# Interface mutations in a minibinder against a polymerase beta nucleotidyltransferase domain

Target, a polymerase beta nucleotidyltransferase domain-containing protein from unclassified Halobacteriales: MTSRGTTEHRRAAEAFAARARTALGDGIETIRLFGSVARGEATDESDVDLFITPRDSERATRLRELAYEVELAFAVPISLTIEPNLDGDHPFVAHVRETGVPLDG

Starting binder, 76 residues: SRLLRRLRRKIIRFAEKLRIYFIFWLESGSGISPEEFINFLLKRIRQFLDQMAVVIAMAAAEEEEEEEEEEEEEEQ

Co-folded model of the target and the binder:
Amino acid sequence: MTSRGTTEHRRAAEAFAARARTALGDGIETIRLFGSVARGEATDESDVDLFITPRDSERATRLRELAYEVELAFAVPISLTIEPNLDGDHPFVAHVRETGVPLDG
Amino acid sequence: SRLLRRLRRKIIRFAEKLRIYFIFWLESGSGISPEEFINFLLKRIRQFLDQMAVVIAMAAAEEEEEEEEEEEEEEQ
Repeated sequence: MTSRGTTEHRRAAEAFAARARTALGDGIETIRLFGSVARGEATDESDVDLFITPRDSERATRLRELAYEVELAFAVPISLTIEPNLDGDHPFVAHVRETGVPLDG
Repeated sequence: SRLLRRLRRKIIRFAEKLRIYFIFWLESGSGISPEEFINFLLKRIRQFLDQMAVVIAMAAAEEEEEEEEEEEEEEQ
């Protein structure tokens, strides 16, 4: 059974994804939730770990602004990772591919 | 201040993530070179600093709005 805090973590992830897609539309390839929230292991102390792939780098500041707004609205910390794609060989990127949950719907 | 507490918490949480990234790399037995791993960490640090800059800018705007509201109330 997840705590009330883990419910807010998942809701924050979904709100970020919705806001990001509303603001940037086709400018985002994918948004993934990973880490303890994606595994159902989050606590009140957990971050909402998000990985997002905007089609160009000029969107990064807007995405960080949206993450902060959601952080305030839901009172949960958001850790946003911005990369051009999900195809890298880095162990961290592989981890996101293996355990991440797409938030594009 | 509220901003300083928020920043301190974010710094502490980011330090924890750096430790996790390092442990993950060591345990994975990956073919990722030390140079590639360092470049990965530098990119994460850059993104953290960019996030901190956004937090600072938005919090400063919030404080200005609060001060204007208080001044208007006192002038009445």

Binder helix 1 presents basic side chains to the target's acidic Asp47, Asp49 and Glu71. Helix 2 crosses the target strand bearing Ile82 and Glu83, then the helix bearing Arg64 and Tyr68. Hydrophobic residues from both helices and their connecting loop cover target His90, Pro91 and Phe92.

All structures and effects described here are computational predictions, not measurements. Each variant is built on, and compared with, the incumbent, the best design so far.

## p.Arg13Tyr

Binder Arg13 forms a salt bridge with target Asp47, hydrogen-bonds to the Glu45 backbone and rests on Pro77. The variant is predicted to bind less tightly than the incumbent. It has no reliable placement on the target, plausibly because neutral tyrosine cannot pair with this acidic loop's charge.

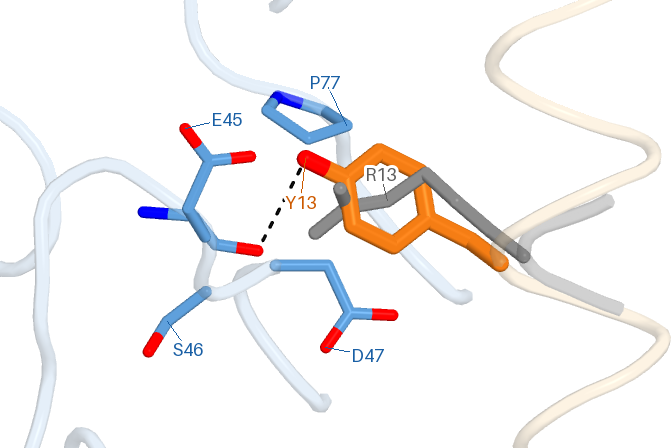
p.Arg13Tyr near target Glu45, Asp47 and Pro77, with the old side chain gray, the new one orange and target residues blue. Throughout, dashed lines are the polar contacts of just the one model drawn; only those that persist from model to model count as bonds in the text.

## p.Glu36Tyr, p.Gln47Phe and p.Met58Ile

Binder Glu36 has no stable contact, Gln47 hydrogen-bonds to the target Ile82 backbone, and Met58 lies against target Glu65, Tyr68 and Glu69. The prediction reads as a large loss in affinity. The binding mode becomes uncertain. Phenylalanine cannot supply that hydrogen bond, but any of the mutations may contribute.

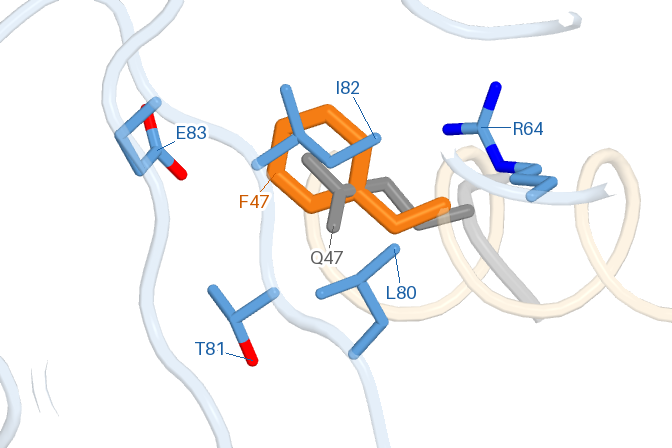
p.Gln47Phe, overlaid on the earlier pose, near target Arg64 and Ile82.

## p.Leu4Arg and p.Gln51Arg

Binder Leu4 makes no lasting contact, while Gln51 leans on target Arg64. The predicted effect is much weaker binding. No dependable complex emerges. Repulsion between binder Arg51 and target Arg64 is a possible cause, though neither mutation is isolated.

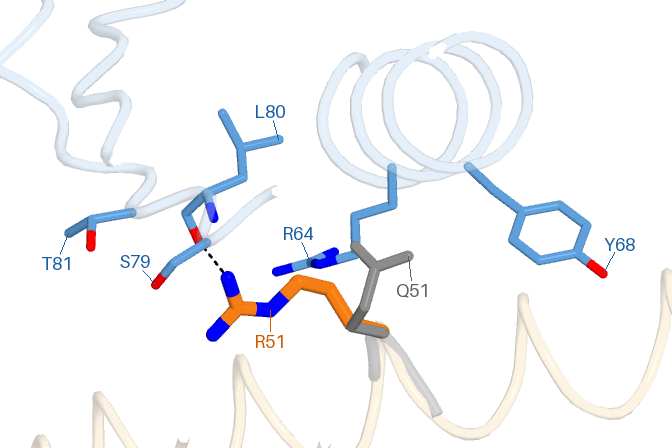
p.Gln51Arg near target Arg64 and Tyr68.

## p.Ile32His

Ile32, in the binder's loop, covers target Asp89, His90 and Pro91. In this model, histidine appears to leave the binder worse at binding. Its position on the target is unresolved; a polar ring may fit here less well than an aliphatic side chain.

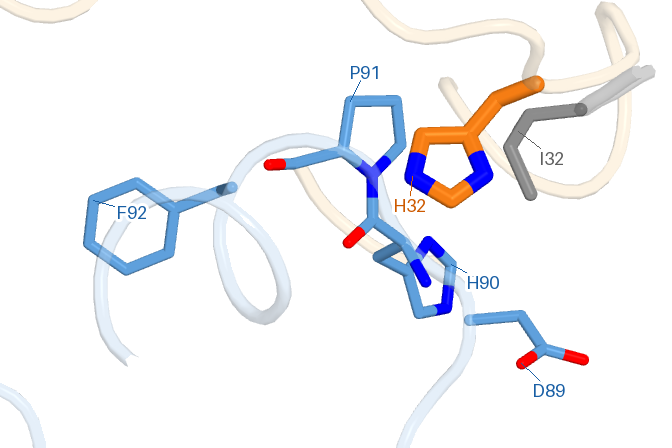
p.Ile32His, overlaid on the earlier pose, near target Asp89, His90 and Pro91.

## p.Val55Ile and p.Glu62Ile

Binder Val55 sits against target Tyr68, and Glu62 grazes Tyr68 and Leu72. The pair is predicted to favor complex formation and enters the incumbent.

Both isoleucines keep the same partners. Elsewhere, binder Lys10 gains a hydrogen bond to the target Ile78 backbone, while binder Ile32 loses its packing on Pro91 and binder Asp50 its salt bridge to Arg64. More nonpolar surface around Tyr68 may help, but the contributions are not separated.

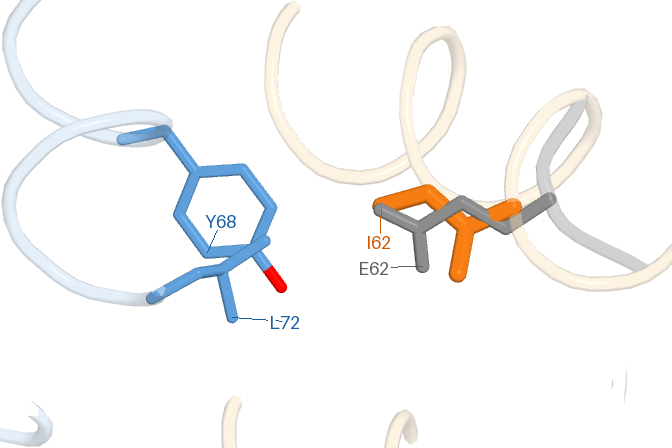
p.Glu62Ile near target Tyr68 and Leu72.

## p.Phe40Tyr, p.Arg44Gln and p.Val54Glu

Binder Phe40 contacts target His90 and Phe92, Arg44 pairs with target Glu83, and Val54 rests on target Arg64 and Glu65. What these mutations produce in the model is far weaker binding. No credible docking remains. Polar groups at former packing sites could be responsible, as could the lost charge.

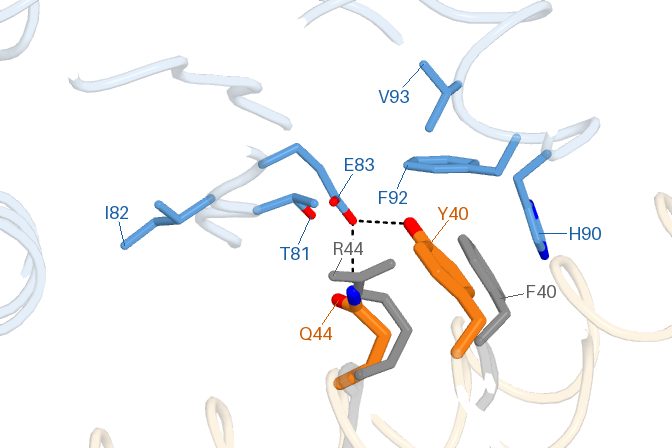
p.Phe40Tyr and p.Arg44Gln near target Glu83, His90 and Phe92.

## p.Phe24Met

Binder Phe24 lies on target Pro91 and His95 in the incumbent. The variant is expected to bind more tightly and is carried forward. Met24 keeps these contacts and also reaches target Phe92, suggesting that a flexible chain follows this surface better than a rigid ring.

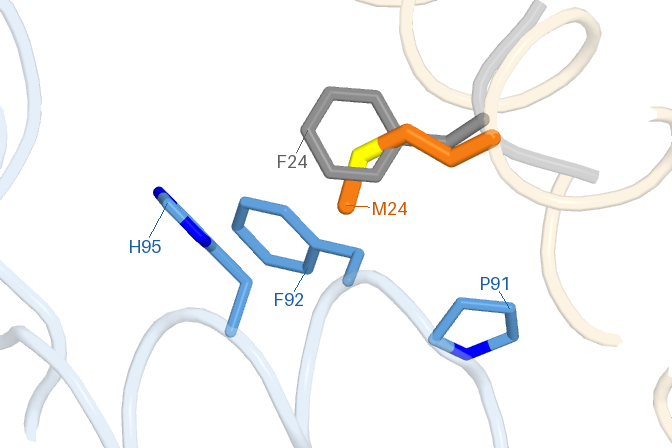
p.Phe24Met near target Pro91, Phe92 and His95.

## p.Gln47Glu

Binder Gln47 packs against target Ile82 and hydrogen-bonds to its backbone. The computed result is probably no real difference in affinity, so the incumbent stands. Glu47 preserves these contacts, touches target Thr81 and forms a salt bridge with Arg64. The cost of desolvating a carboxylate may cancel the benefit.

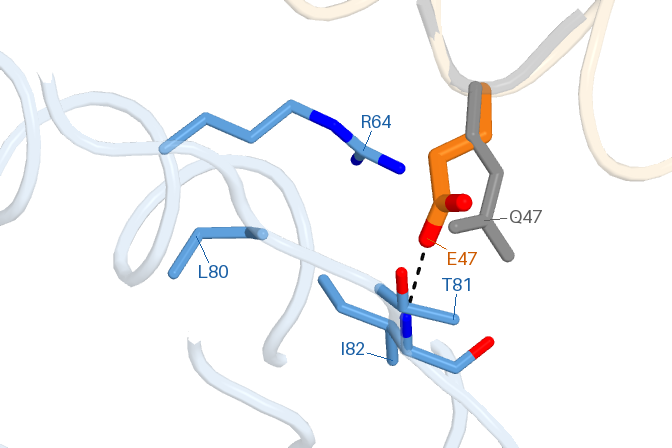
p.Gln47Glu near target Arg64, Thr81 and Ile82.

## p.Ile32Val, p.Ile45Thr and p.Gln51Thr

Binder Ile32 now covers target Asp89 and His90, Ile45 has no steady partner, and Gln51 rests on target Arg64. The predicted effect is stronger binding, and all three are retained. Val32 only brushes the target loop, Thr45 remains unengaged, and Thr51 hydrogen-bonds to Arg64. That bond may help, but no mutation can be credited alone.

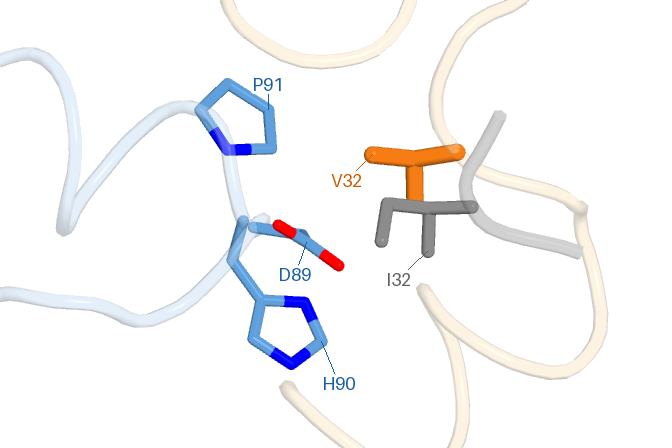
p.Ile32Val near target Asp89, His90 and Pro91.

## p.Lys10Ile

Binder Lys10 bridges to target Glu71 and hydrogen-bonds to the Ile78 backbone. In this model, isoleucine leaves the binder worse at binding. Ile10 holds no stable contact, and binder Arg6 shifts from target Tyr68 and Leu72 to Glu71 and Pro77. This substitute salt bridge apparently cannot compensate for the long, charged lysine.

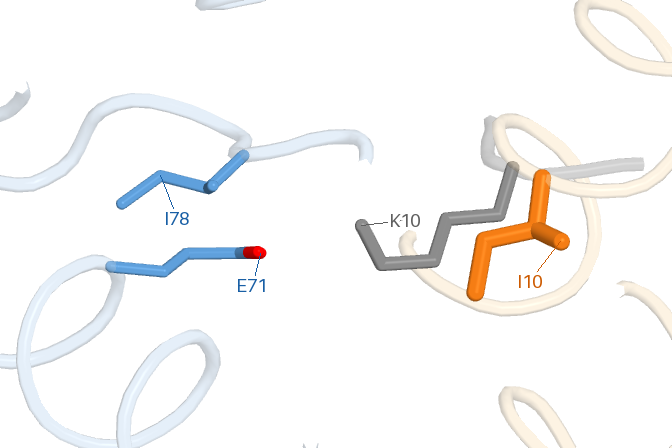
p.Lys10Ile near target Glu71 and Ile78.

## p.Gln47Glu in the updated incumbent

Binder Gln47 still engages target Ile82, now with Thr51 one helical turn away. The mutation is predicted to leave complex formation unaffected and is not kept. Glu47 again pairs with target Arg64 and retains the Ile82 backbone bond, which binder Arg44 also gains. Added contacts need not improve a design.

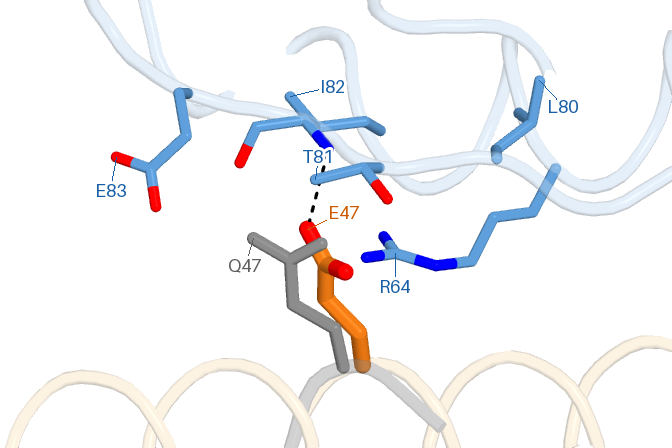
p.Gln47Glu near target Arg64, Ile82 and Glu83.

## p.Phe37Asn

Binder Phe37, in helix 2, has no persistent target contact. What asparagine produces in the model is tighter binding, and it joins the incumbent. Asn37 hydrogen-bonds to target His90, binder Phe40 extends to target Val93, and binder Lys17 trades a hydrogen bond with Ser79 for a salt bridge with Asp47. A small amide seems to suit the histidine better than an idle aromatic ring.

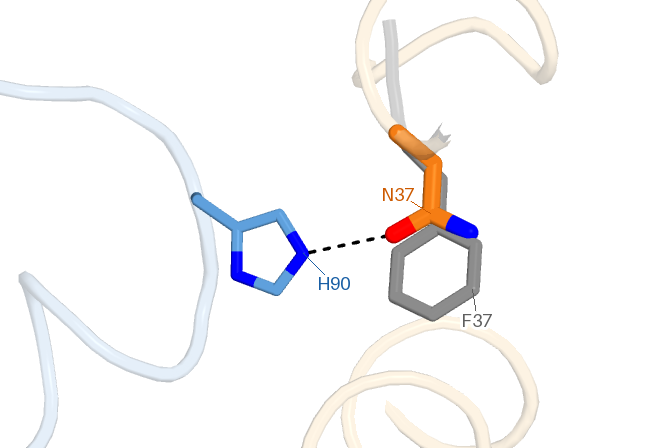
p.Phe37Asn near target His90.

## p.Arg44Phe and p.Asp50Pro

Binder Arg44 pairs with target Glu83, and Asp50 lies against target Arg64. The variant is predicted to bind far less tightly. It lacks a well-defined bound position. Proline may distort helix 2, and phenylalanine offers Glu83 no polar partner; either could matter.

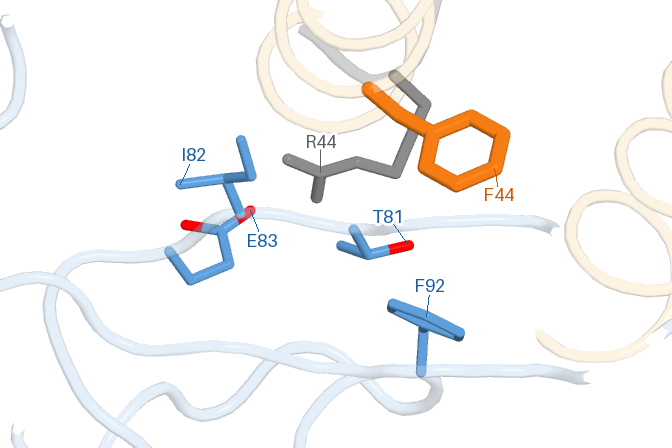
p.Arg44Phe near target Ile82, Glu83 and Phe92.

## p.Arg44Gln

Binder Arg44, the salt-bridge partner of target Glu83, now changes alone. The prediction suggests no real difference in affinity, and arginine stays. Gln44 hydrogen-bonds to Glu83, so a neutral polar contact appears sufficient. This points toward p.Phe40Tyr or p.Val54Glu in the earlier combined loss, although the background differs.

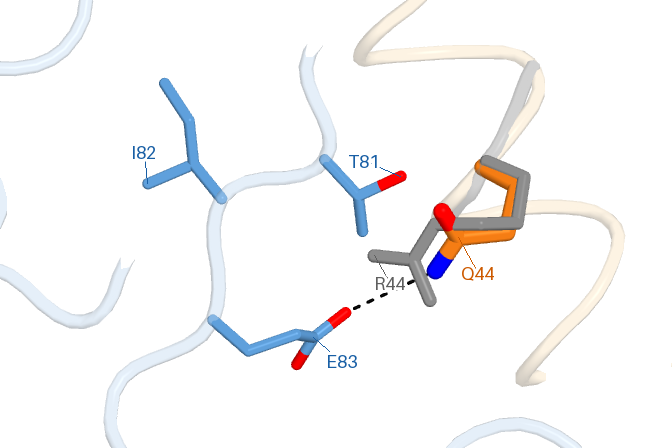
p.Arg44Gln near target Thr81, Ile82 and Glu83.

## p.Arg13Tyr, p.Met24Val and p.Thr51Gln

Binder Arg13 bridges to target Glu45 and Asp47, Met24 covers target Pro91, Phe92 and His95, and Thr51 hydrogen-bonds to target Arg64. The expected effect is weaker binding.

Tyr13 packs along the acidic loop and keeps the Glu45 backbone bond, but not the salt bridges. Val24 reaches only Pro91, and Gln51 bonds to the Arg64 backbone. Lost charge pairing fits the earlier p.Arg13Tyr result, though reduced packing may also contribute.

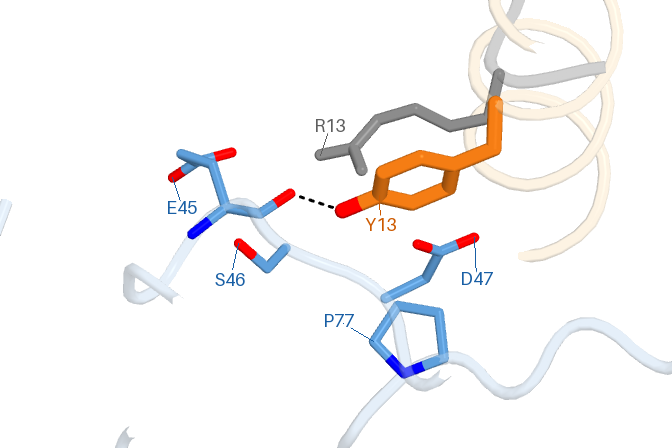
p.Arg13Tyr near target Glu45, Ser46, Asp47 and Pro77.

## p.Leu26Lys

Binder Leu26 makes no regular target contact. In this model, lysine leaves the binder no better or worse at binding and is not adopted. Lys26 likewise stays clear of the target, which probably explains the tolerance.

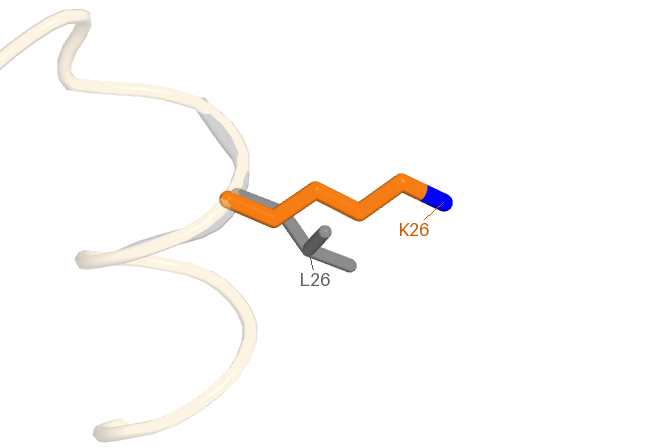
p.Leu26Lys, with no target residue close enough to draw.

## p.Asn37Phe, p.Arg44Gln and p.Gln47Asn

Binder Asn37 bonds to target His90, Arg44 to target Glu83, and Gln47 to the target Ile82 backbone. The combination is predicted to strongly disfavor complex formation.

Phe37 merely skims His90, Gln44 hydrogen-bonds to Glu83, and the shorter Asn47 leaves Ile82 for Arg64. Since p.Arg44Gln alone is neutral, the bonds lost at binder positions 37 and 47 are the likelier causes.

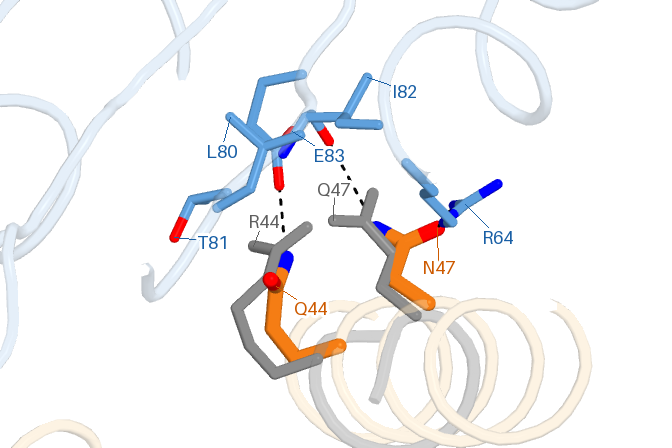
p.Gln47Asn and p.Arg44Gln near target Arg64, Ile82 and Glu83.

## p.Ser33Thr

Binder Ser33, in the loop, has no consistent target partner. Threonine yields unaltered binding in the model and is not kept. Thr33 also stays off the target, and binder Thr51 loses its hydrogen bond to Arg64 without evident cost, which casts doubt on that bond's importance.

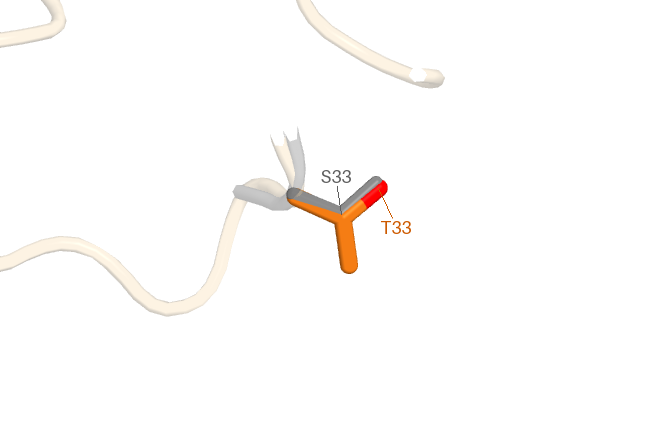
p.Ser33Thr, with no target residue close enough to draw.

## Best design and target preferences

The best design carries p.Phe24Met, p.Ile32Val, p.Phe37Asn, p.Ile45Thr, p.Gln51Thr, p.Val55Ile and p.Glu62Ile. Its interface is confidently modelled, and it is predicted to bind far better than the starting binder.

Final sequence: SRLLRRLRRKIIRFAEKLRIYFIMWLESGSGVSPEENINFLLKRTRQFLDTMAVIIAMAAAIEEEEEEEEEEEEEQ

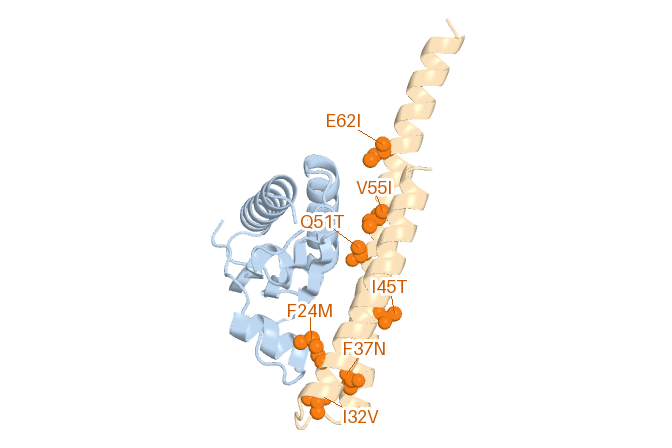
The final complex, with the target pale blue, the binder pale orange and side chains differing from the start as orange spheres.

The predictions favor long, basic side chains on helix 1: binder Lys10 for target Glu71, and Arg13 for target Glu45 and Asp47. Binder Arg9 and Lys17 also face this acidic surface, though neither is varied. Around target Pro91 and Phe92, they favor flexible Met24 alongside binder Tyr21 and Phe40, with aliphatic Val32 and hydrogen-bonding Asn37 beside target His90.

On helix 2, binder position 44 can meet target Glu83 with arginine or glutamine, and position 47 with glutamine or glutamate reaches the target Ile82 backbone. Binder Thr51 sits by target Arg64, while nonpolar Val54, Ile55 and Met58 cover that target helix through Tyr68.

The predictions argue against isoleucine at binder position 10, tyrosine at 13, histidine at 32 and phenylalanine at 37. On weaker evidence from combined mutations, they also discourage proline within helix 2, arginine facing target Arg64, phenylalanine or asparagine at binder position 47, and added polarity at 40 or 54.